# Editing a nanobody against yeast YDL144C

Our target is YDL144C, an uncharacterized protein from Saccharomyces cerevisiae: MSRILVIGAGGVGVITALSLWLKKESDVSLVVRSDYDRVLKHGYTIESCDYGRLEGWRPHHIYSSVEDAASAADNQGYNYIVVTTKNIIDGPVNSRVSNIIRPVLEKNKELHGPQLTTHILLVQNGIDIEKEIWAEFPREQYRYTVLSGIQLIGSTKIGSGHISQVGQDHLSCGAFDPQDAAAIQAANDFVRMYSNEGQNFVEFDPRVRYSRWKKLLYNAAINTSTALVGLDVPRCLEFGVNKKSTEIEVFHPAMREIIAIAASEGIIIEEEFITMFTEITRKKVFKPSMCVDCEKGQLMELEVILGNPIRIAKRNGVATPTLSILYNLLVLVQAKLKERKGLLKFDEKTATLVDE

Our starting binder is a nanobody of 117 residues: QLQLVESGGGLVQAGGSLRLSCTASGSTYAMGWFRQGPGKEREFVASISYSGGSTYYADSVKGRFTISRDNAKNTLYLQMNSLKSEDTAVYYCARPDYYEGWSFDYWGKGTRVTVSS

Predicted starting complex, target first:
């Protein structure tokens, strides 16, 4: 029976833990930060279009921190670490994924040495998100694989211990390194452990880099634009000049730039996906996730969605005029959010940032 | 190659009932019913999980319409009771797009429902 630690107890993380728990093939642990006491006493209330209504639900184990999960007296080592947190690499240093997972990797190594390979599944948006893991954990010192999870789900924490899922759970899981046989096997095993006989849709992804670059068309053009202006997709499209300028002058050029960057990395994304992604939410009057995060005063996944592709473009000599404007304006929005959270301080007397 | 074929539409008096069917030729997983009234945009009506354990309804039909499925026959149903003239529409069964929220990648040709007063 696989031992799985799910890190992040938002809408995605709780439904991920629930799906694994329902399959009855895994020992499921969940890290529950601010909601820990509420969930310990009362469990979750879950209203799921896939899994029904549950009251008082808990996975097999809950912990208030990753450190507590790692140091638990009955910890026999985790086979999988599933990371569902937002990846804010321009945030506080302790929020880096490598720092979040380090206690578990160290404990697994202490308990099992080279006998346990730890499978790190990143269920996070963006590209190049695996590279921090490879840089921080040398393979001569740690036994692990890095897996990609692309999860398309309409699941939201609507209150402490209360999850509402209105969009069916769709997970694509694959290996970041397509030459790593152990990672490929681990991804296929996770697909099997996650599948719930048609209640959800889960598949092995043999082309993780392609899939992440393709999804980036939507994220880099539409999530970013809606977050910048605080509008849903239908309003962005209808409010454009002649009801056309947003898609013709903003969405499509941004998507073409992503396609060009991907091509410079050897990844060919079909041009028809520009139209497909422009149309899939044209008639859906609600806001994409980055827009929602911004409106809640939460930091955005700005670097993994825009910063990383722009850095690749600069290295490869690909022009990104549209993406660069979006990125630089959103850097200011992100700074505004950080100031509100006390992570930046501006001295109005000197008109400069304060180093503390 | 998923093909979706709706049937069961027709003319019915207000307050009456009608049952729509949708037969699928391939894998269906979660499924939904949608409708488009005269001069209106296409709108969501109801959805159901593969197991049938979870259902969701638009507020305008909640309590009057029931979605169900028979997986042995690969068939989706919509029982429509207490019909109103506002329910007059072409009804489509569809598989929602799972990549970026609610959108459609497969859908049938539709069946017409006319509710007379």
């Amino acid at each position: 029976m696989s031992r799985i630690l799910v890190i992040g107890a938002g809408g995605v993380g709780v439904i991920t833990a629930l799906s694994l728990w329902l399959k009855k093939e895994s020992d499921v642990s969940l890290v529950v930060r601010s909601d820990y006491d509420r969930v310990l006493k009362h469990g979750y209330t879950i209203e799921s279009c896939d899994y029904g209504r549950l009251e008082g639900w808990r996975p097999h184990h809950i912990y208030s921190s990753v450190e507590d999960a790692a140091s638990a007296a009955d910890n026999q080592g985790y086979n999988y670490i599933v990371v569902t947190t937002k990846n804010i690499i321009d945030g506080p240093v302790n929020s880096r994924v490598s720092n979040i997972i380090r206690p578990v990797l160290e404990k697994n190594k202490e308990l099992h040495g080279p006998q346990l390979t730890t499978h790190i599944l990143l269920v996070q948006n963006g590209i190049d998100i695996e590279k921090e893991i490879w840089a921080e954990f040398p393979r001569e010192q740690y036994r692990y694989t890095v897996l990609s999870g692309i999860q398309l789900i309409g699941s939201t924490k609507i209150g402490s211990g209360h999850i509402s899922q209105v969009g069916q759970d769709h997970l694509s899981c694959g290996a970041f390194d397509p030459q790593d046989a152990a990672a490929i096997q681990a991804a296929n095993d996770f697909v099997r452990m996650y599948s719930n006989e048609g209640q959800n849709f889960v598949e092995f992804d043999p082309r993780v880099r392609y899939s992440r670059w393709k999804k980036l068309l939507y994220n880099a053009a539409i999530n970013t634009s809606t977050a910048l202006v605080g509008l849903d997709v239908p309003r962005c499209l209808e409010f454009g000049v002649n009801k056309k300028s947003t898609e013709i002058e903003v969405f499509h050029p941004a998507m073409r730039e992503i396609i060009a960057i991907a091509a410079s990395e050897g990844i060919i994304i079909e041009e028809e996906f520009i139209t497909m992604f422009t149309e899939i939410t044209r008639k859906k009057v609600f806001k994409p996730s980055m827009c929602v995060d911004c409106e809640k005063g939460q930091l955005m996944e700005l670097e993994v969605i825009l910063g990383n592709p722009i850095r690749i473009a600069k290295r490869n000599g690909v022009a990104t005029p549209t993406l660069s404007i979006l990125y630089n304006l959103l850097v200011l929005v992100q700074a505004k959010l950080k100031e509100r959270k006390g992570l930046l301080k501006f001295d109005e007397k000197t008109a400069t940032l304060v180093d503390e | 190659q998923l093909q979706l074929v709706e049937s069961g539409g027709g003319l019915v008096q207000a307050g009456g009932s009608l049952r729509l069917s949708c037969t699928a030729s391939g894998s269906t997983y979660a499924m939904g019913w949608f409708r488009q009234g005269p001069g209106k945009e296409r709108e969501f009506v109801a959805s159901i999980s593969y197991s049938g354990g979870s259902t969701y309804y638009a507020d305008s039909v909640k309590g009057r319409f029931t979605i169900s499925r028979d997986n042995a026959k690969n068939t989706l149903y919509l029982q429509m009771n207490s019909l109103k003239s506002e329910d007059t529409a072409v009804y489509y069964c569809a598989r929602p797009d799972y990549y970026e929220g609610w959108s459609f990648d497969y859908w049938g040709k539709g069946t017409r429902v006319t509710v007379s007063s």

The site centres on a target helix carrying Ile259, Ala260, Ala263, Ser264 and Glu265, which runs into a loop containing Gly266, Ile267, Ile268 and Glu270. Around it lie the target's Pro178 and Gln179, the basic Arg207 and Arg209, and the stretch from Arg315 to Val318.

All structures here are models, and the binding effects estimated from them have not been tested experimentally. We compare each candidate with the baseline, the best design up to that point. Numbering runs sequentially along each chain and follows no antibody scheme.

## S47V/R95A/P96R

We begin with S47V/R95A/P96R, a large predicted gain. The starting nanobody has no reliable placement on the target. Now its Val47, at the edge of the CDR2 loop, rests against target Ala263, Gly266 and Ile268. In CDR3, Arg96 hydrogen bonds to the Gly266 backbone, despite the like charge of target Arg209 nearby, while Ala95 makes no consistent contact.

A compact hydrophobic group and a hydrogen bond donor plausibly suit this surface, though we cannot divide the credit. All three edits enter the baseline.

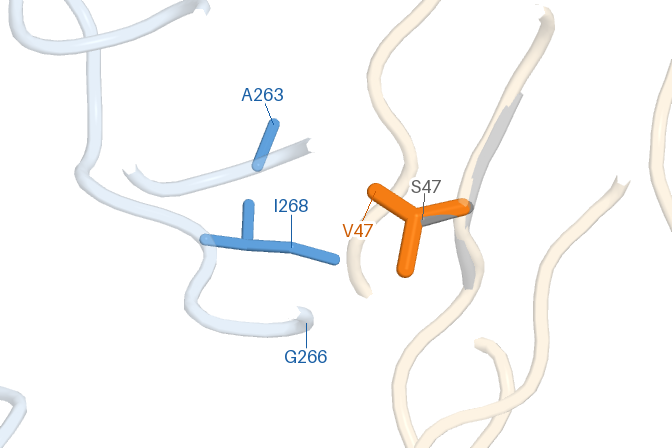
S47V beside target Ala263, Gly266 and Ile268, with the old binder overlaid on the new pose; close-ups show old side chains in gray, new ones in orange and target residues in blue. Here and below, any dashes link polar atoms that lie close in one sampled model; a bond that most other predictions lack is treated as absent in the text.

## R96P

R96P alone brings a large predicted loss. The binder no longer settles into a credible pose. Proline cannot donate the hydrogen bond to target Gly266, and it also constrains the loop's backbone, so either effect could be responsible. Arg96 stays.

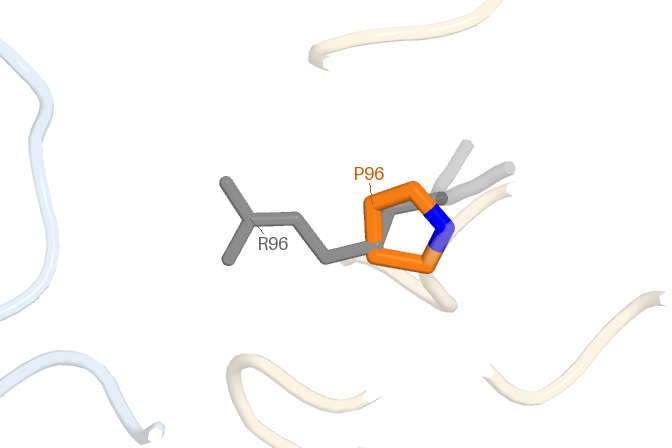
R96P, with the old binder overlaid on the new pose and no target residue close enough to draw.

## V47S/S54K/R96P

With V47S/S54K/R96P, the predicted loss is large. In the baseline, binder Val47 and Ser54 both touch target Ile268, and Arg96 bonds to Gly266. This candidate has no dependable pose. Since Pro96 alone does similar damage, we learn little about Lys54, and we keep the baseline.

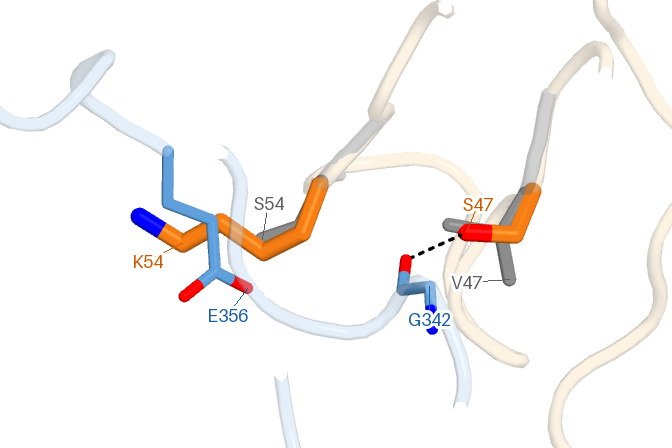
V47S and S54K, with the old binder overlaid on the new pose and target Gly342 and Glu356 drawn.

## Y50G/S54K/R96P

Y50G/S54K/R96P also gives a large predicted loss and is set aside. Binder Tyr50 has no stable contact to give up, but Arg96 does, and the placement again becomes uncertain. The proline may mask whatever the two CDR2 edits contribute.

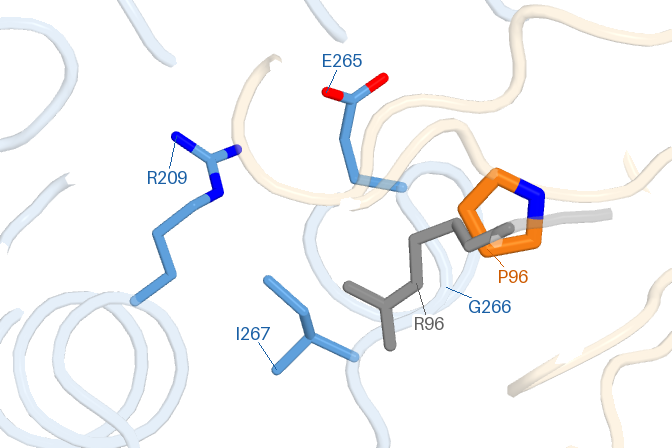
R96P with target Arg209, Glu265, Gly266 and Ile267.

## V47S/R96G/D97S

For V47S/R96G/D97S, we see a large predicted loss. The candidate gives up the nonpolar contacts of Val47 and the hydrogen bond of Arg96, while Asp97 has no steady partner to lose. No convincing pose emerges even with flexible glycine at 96, which suggests that avoiding proline is not enough. The baseline stands.

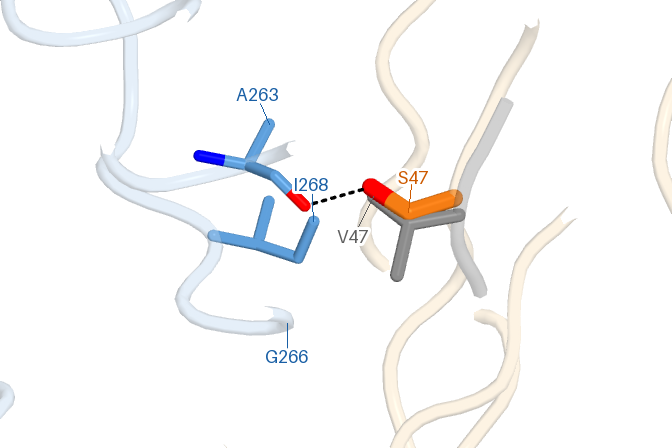
V47S with target Ala263, Gly266 and Ile268.

## Y50G/S54K/A58V/D97G

Y50G/S54K/A58V/D97G produces a large predicted gain. Binder Lys54 keeps serine's contact with target Ile268 and adds a salt bridge to Glu270. Lysine suits such a spot, since its carbon chain can lie along a hydrophobic residue while its charged tip reaches an acid.

Binder positions 50, 58 and 97 have no persistent target contact before or after. The salt bridge is therefore the most visible explanation, although the glycines could also reshape their loops. We carry all four edits forward.

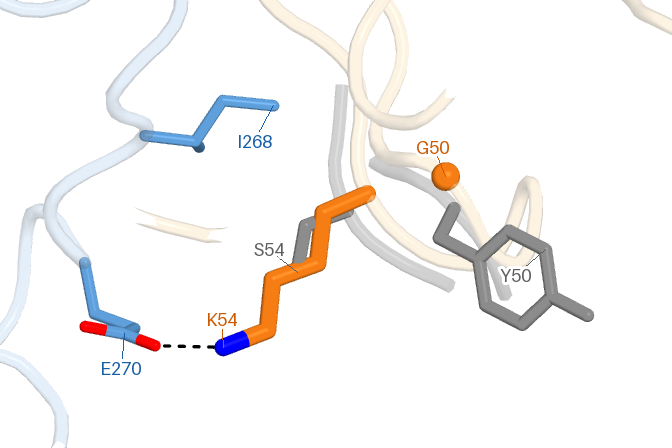
S54K and Y50G with target Ile268 and Glu270.

## Y56D

Y56D leads to a large predicted loss. Binder Tyr56, just past CDR2, covers Ile259, Ala260 and Ala263 on the target helix. With aspartate there, the pose becomes unreliable, probably because a short, charged group cannot replace a broad ring on a nonpolar surface. We retain tyrosine.

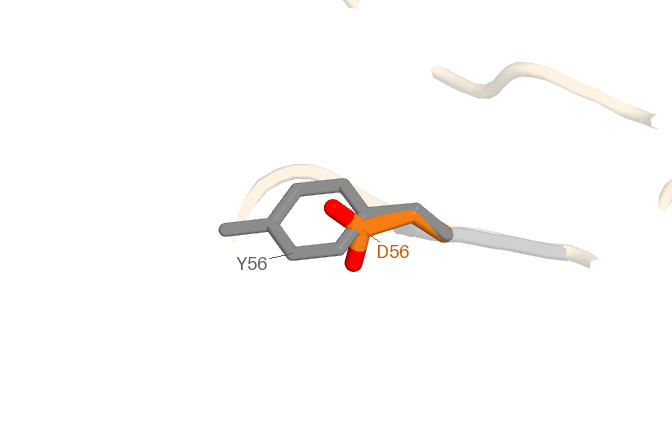
Y56D, with the old binder overlaid on the new pose and no target residue within drawing range.

## Y98T

Y98T yields a predicted gain and joins the baseline. Both side chains at this CDR3 position sit against target Gln179, so the contacts do not explain the difference. The smaller, branched threonine may simply fit the loop more comfortably.

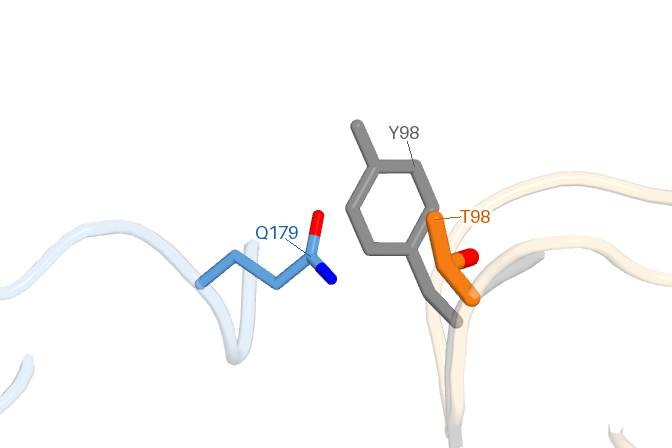
Y98T with target Gln179.

## V47I/S49M/F104K

V47I/S49M/F104K comes out as a predicted loss. Binder Ile47 keeps target Ala263 but lets go of Ile268, while Met49 now reaches both Gly266 and Ile268. Phe104 lies across target Ser264, Glu265 and Gly266 in the baseline, whereas Lys104 finds no regular partner.

Other contacts shift too, including a new salt bridge from binder Lys62 to target Glu271. Removing the aromatic ring is a plausible cost, but the edits are not separated, and none is kept.

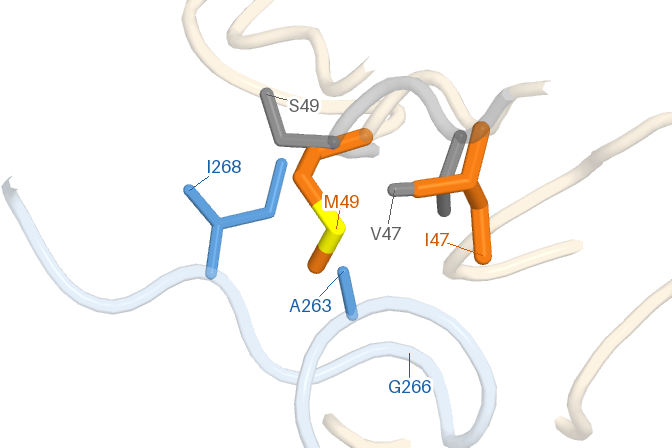
V47I and S49M with target Ala263, Gly266 and Ile268.

## T98S

The predicted loss from T98S is slight. Serine retains the hydroxyl but lacks threonine's methyl group, and it only grazes target Gln179. That little extra bulk seems useful, so Thr98 remains.

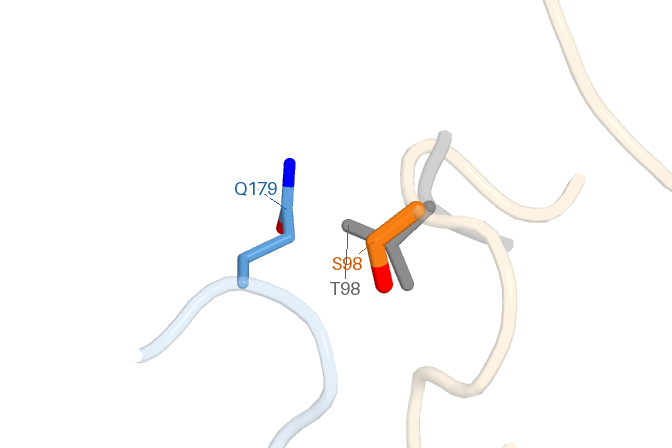
T98S with target Gln179.

## Y99S

Y99S leaves predicted binding essentially unchanged. Binder Tyr99 leans on target Arg207, whereas serine just brushes Gln179. Elsewhere, binder Lys62 pairs with target Glu271 and binder Glu100 bonds to the backbone of target Arg209, while binder Ser103 loses its hydrogen bond to target Glu265. These changes may cancel out, and the baseline keeps tyrosine.

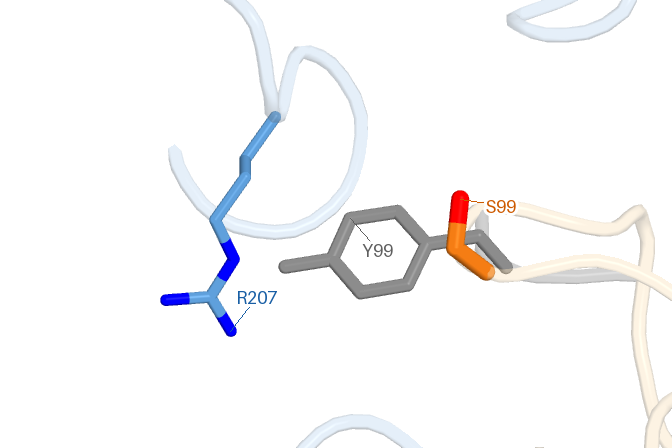
Y99S with target Arg207.

## Y29E/T98Y

Y29E/T98Y results in a predicted loss and is dropped. Binder position 29, in CDR1, has no lasting target contact with either side chain. Tyr98 meets target Gln179 more lightly than threonine does, which fits the earlier preference for threonine, although Glu29 may contribute.

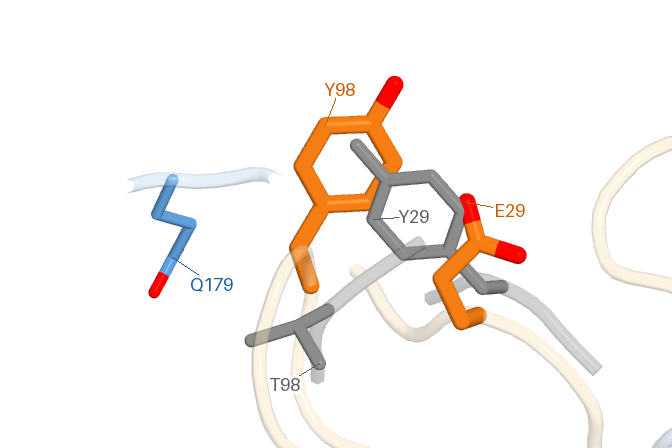
T98Y and Y29E with target Gln179.

## W102R

From W102R we get a slight predicted gain, and a new baseline. Binder Trp102 rests on target Trp134, while arginine has no consistent partner in this model. Binder Lys54 sits more closely against target Glu270, but binder Glu100 loses a salt bridge to target Arg207, and Ser103 its bond to target Glu265.

The contacts offer no clear reason for the gain. Perhaps a charged residue is more comfortable at this loosely engaged CDR3 position.

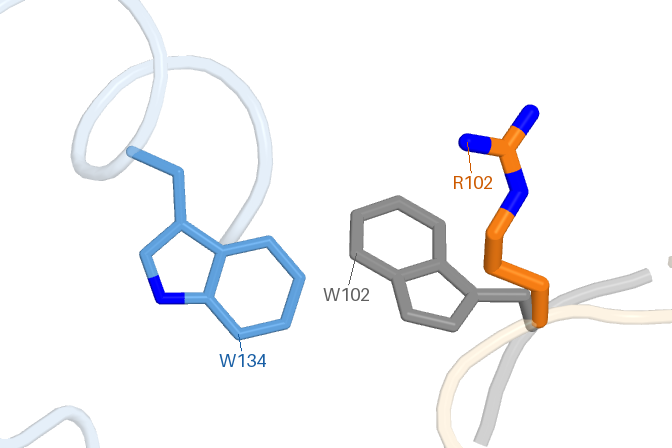
W102R with target Trp134.

## V47Y

V47Y causes a large predicted loss. Tyrosine keeps valine's contacts with target Ala263 and Ile268 and even adds a hydrogen bond to the Gly266 backbone. However, binder Ala30, Glu100 and Phe104 lose their packing against target Gly266, Pro178 and Glu265, respectively.

The bulky ring may disturb the surrounding fit, even though the polar contacts of binder Glu100 and Ser103 return. Extra contacts at one residue need not help the whole interface, and we stay with valine.

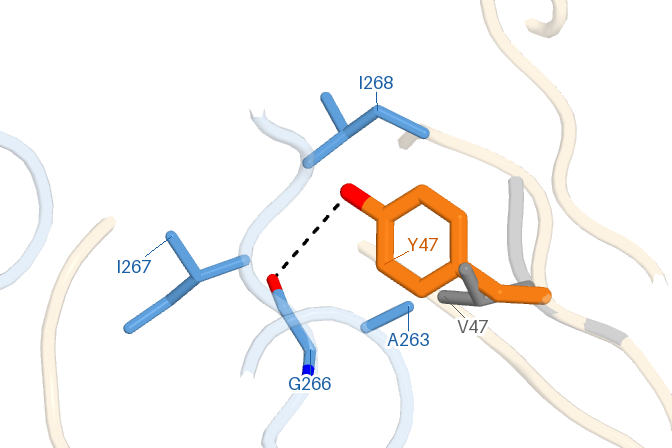
V47Y with target Ala263, Gly266, Ile267 and Ile268.

## Y99S alongside Arg102

Y99S, now on a baseline containing Arg102, gives a slight predicted gain and is adopted. Here binder Tyr99 touches target Gln179, and serine makes no sustained contact. Binder Lys54 also loses its close packing against target Glu270, so the contacts do not account for the result. The same edit was neutral earlier, suggesting a small effect that may depend on the rest of the loop.

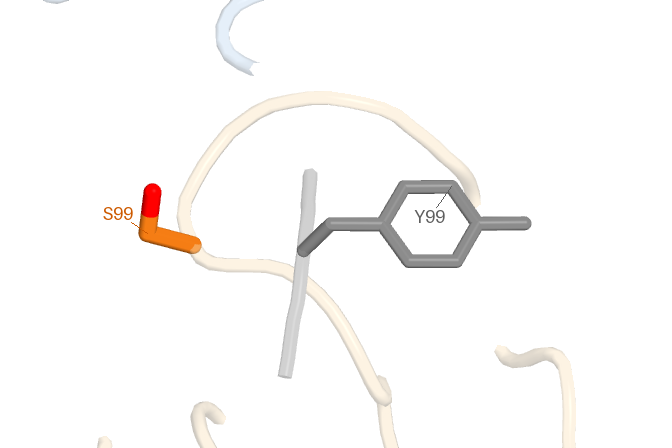
Y99S, with the old binder overlaid on the new pose and no target residue near enough to show.

## S103N

S103N carries a slight predicted loss. Binder Ser103 only skims target Glu265, while the longer asparagine lies against it and forms a hydrogen bond. The salt bridge from binder Lys62 to target Glu271 also appears, but binder Glu100 leaves target Pro178 and Arg207. That trade may be unfavorable, and serine stays.

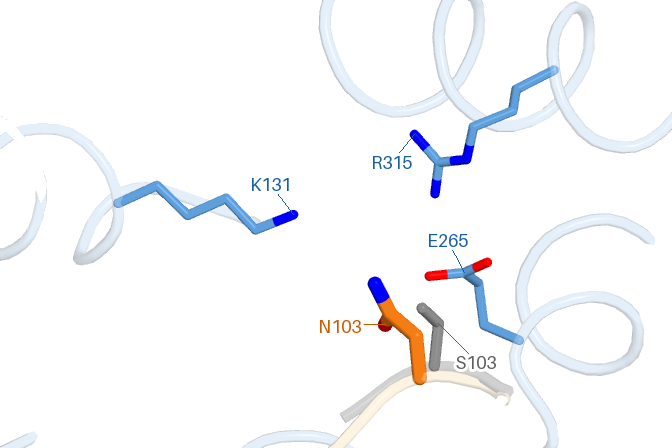
S103N with target Lys131, Glu265 and Arg315.

## Y29E/A30S/T98Y

Y29E/A30S/T98Y is predicted to be about neutral. Binder Ser30 preserves alanine's contact with target Gly266 and adds a hydrogen bond to its backbone. Tyr98 bonds through its own backbone to target Gln179, Glu29 remains unengaged, and Glu100 loses target Pro178 and Arg207.

Ser30 might offset the loss seen with Y29E/T98Y, but the baseline has changed since then, so the comparison is imperfect. These edits are not carried forward.

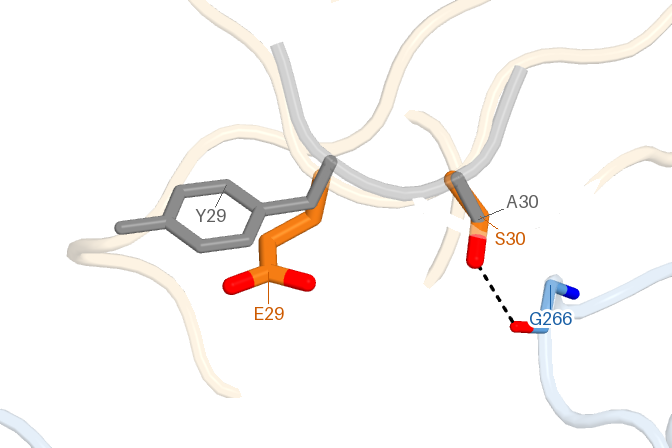
A30S and Y29E with target Gly266.

## Y29E/T98Y/R102W

Y29E/T98Y/R102W is probably a predicted loss, and we leave it aside. In this comparison, arginine and tryptophan at binder position 102 both make only glancing contact with target Arg209 and Glu265. Glu29 still has no steady partner, and Tyr98 loosens the contact with target Gln179. Reversing two previously favorable edits could explain the direction.

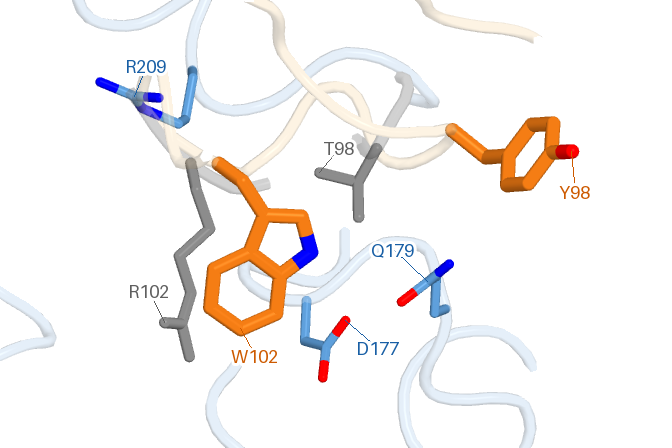
R102W and T98Y with target Asp177, Gln179 and Arg209.

## I48V/R96W

I48V/R96W shows a predicted loss. Binder position 48 hardly reaches target Ile268 with either side chain. Trp96 spreads over target Arg209, Glu265, Gly266 and Ile267, and bonds to the backbone of Glu265 in place of Gly266.

New polar contacts appear elsewhere, but binder Glu100 again leaves target Pro178 and Arg207. The ring may rearrange CDR3 unfavorably, though we cannot exclude a cost from Val48. The baseline holds.

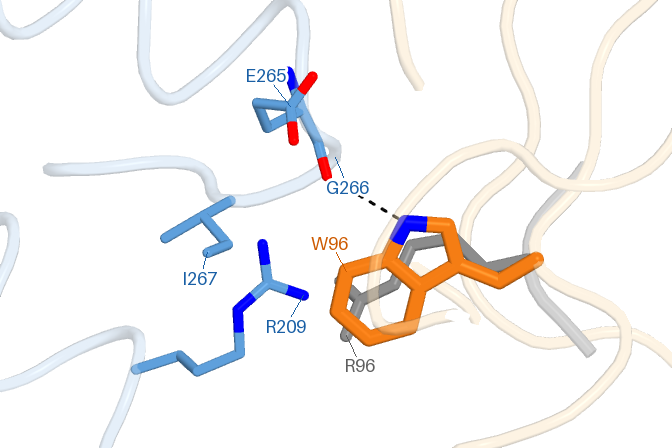
R96W with target Arg209, Glu265, Gly266 and Ile267.

## The accumulated edits

The best design overall carries S47V/Y50G/S54K/A58V/R95A/P96R/D97G/Y98T/Y99S/W102R. It has a confidently modeled interface and shows a large predicted gain over the start.

Its sequence is: QLQLVESGGGLVQAGGSLRLSCTASGSTYAMGWFRQGPGKEREFVAVISGSGGKTYYVDSVKGRFTISRDNAKNTLYLQMNSLKSEDTAVYYCAARGTSEGRSFDYWGKGTRVTVSS

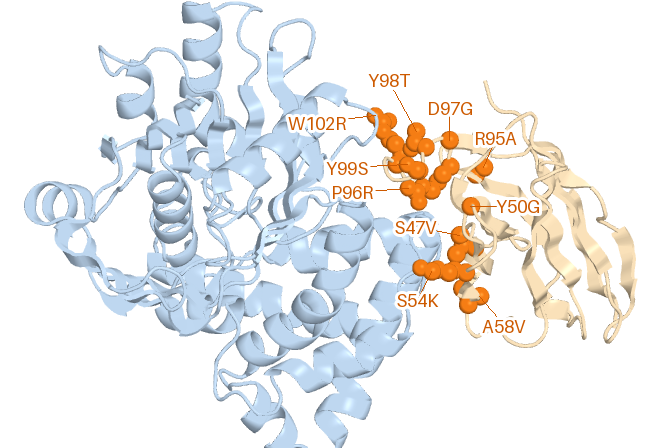
The final complex, with the target in pale blue, the binder in pale orange and side chains that differ from the start as orange spheres.

So what does this target want? The predictions favor nonpolar cover for its helix and the adjoining loop: a compact valine at binder position 47 against Ala263 and Ile268, an aromatic Tyr56 over Ile259, Ala260 and Ala263, and probably Phe104 across Ser264 to Gly266. The binder's framework residues Phe34, Glu43 and Phe44 extend the interface to target Asn316 through Val318, although no edit tests them.

Among polar contacts, the models favor arginine at binder position 96, donating a hydrogen bond to the backbone of target Gly266. Lysine at 54 appears well matched to target Glu270, though its benefit is never isolated. Threonine suits position 98 beside target Gln179, while the preferences for Ser99 and Arg102 are slight.

The predictions argue most strongly against proline at binder position 96, aspartate at 56 and a bulky tyrosine at 47. They also suggest caution when a new contact displaces existing ones, since no candidate that pulls binder Glu100 away from target Pro178 achieves a predicted gain.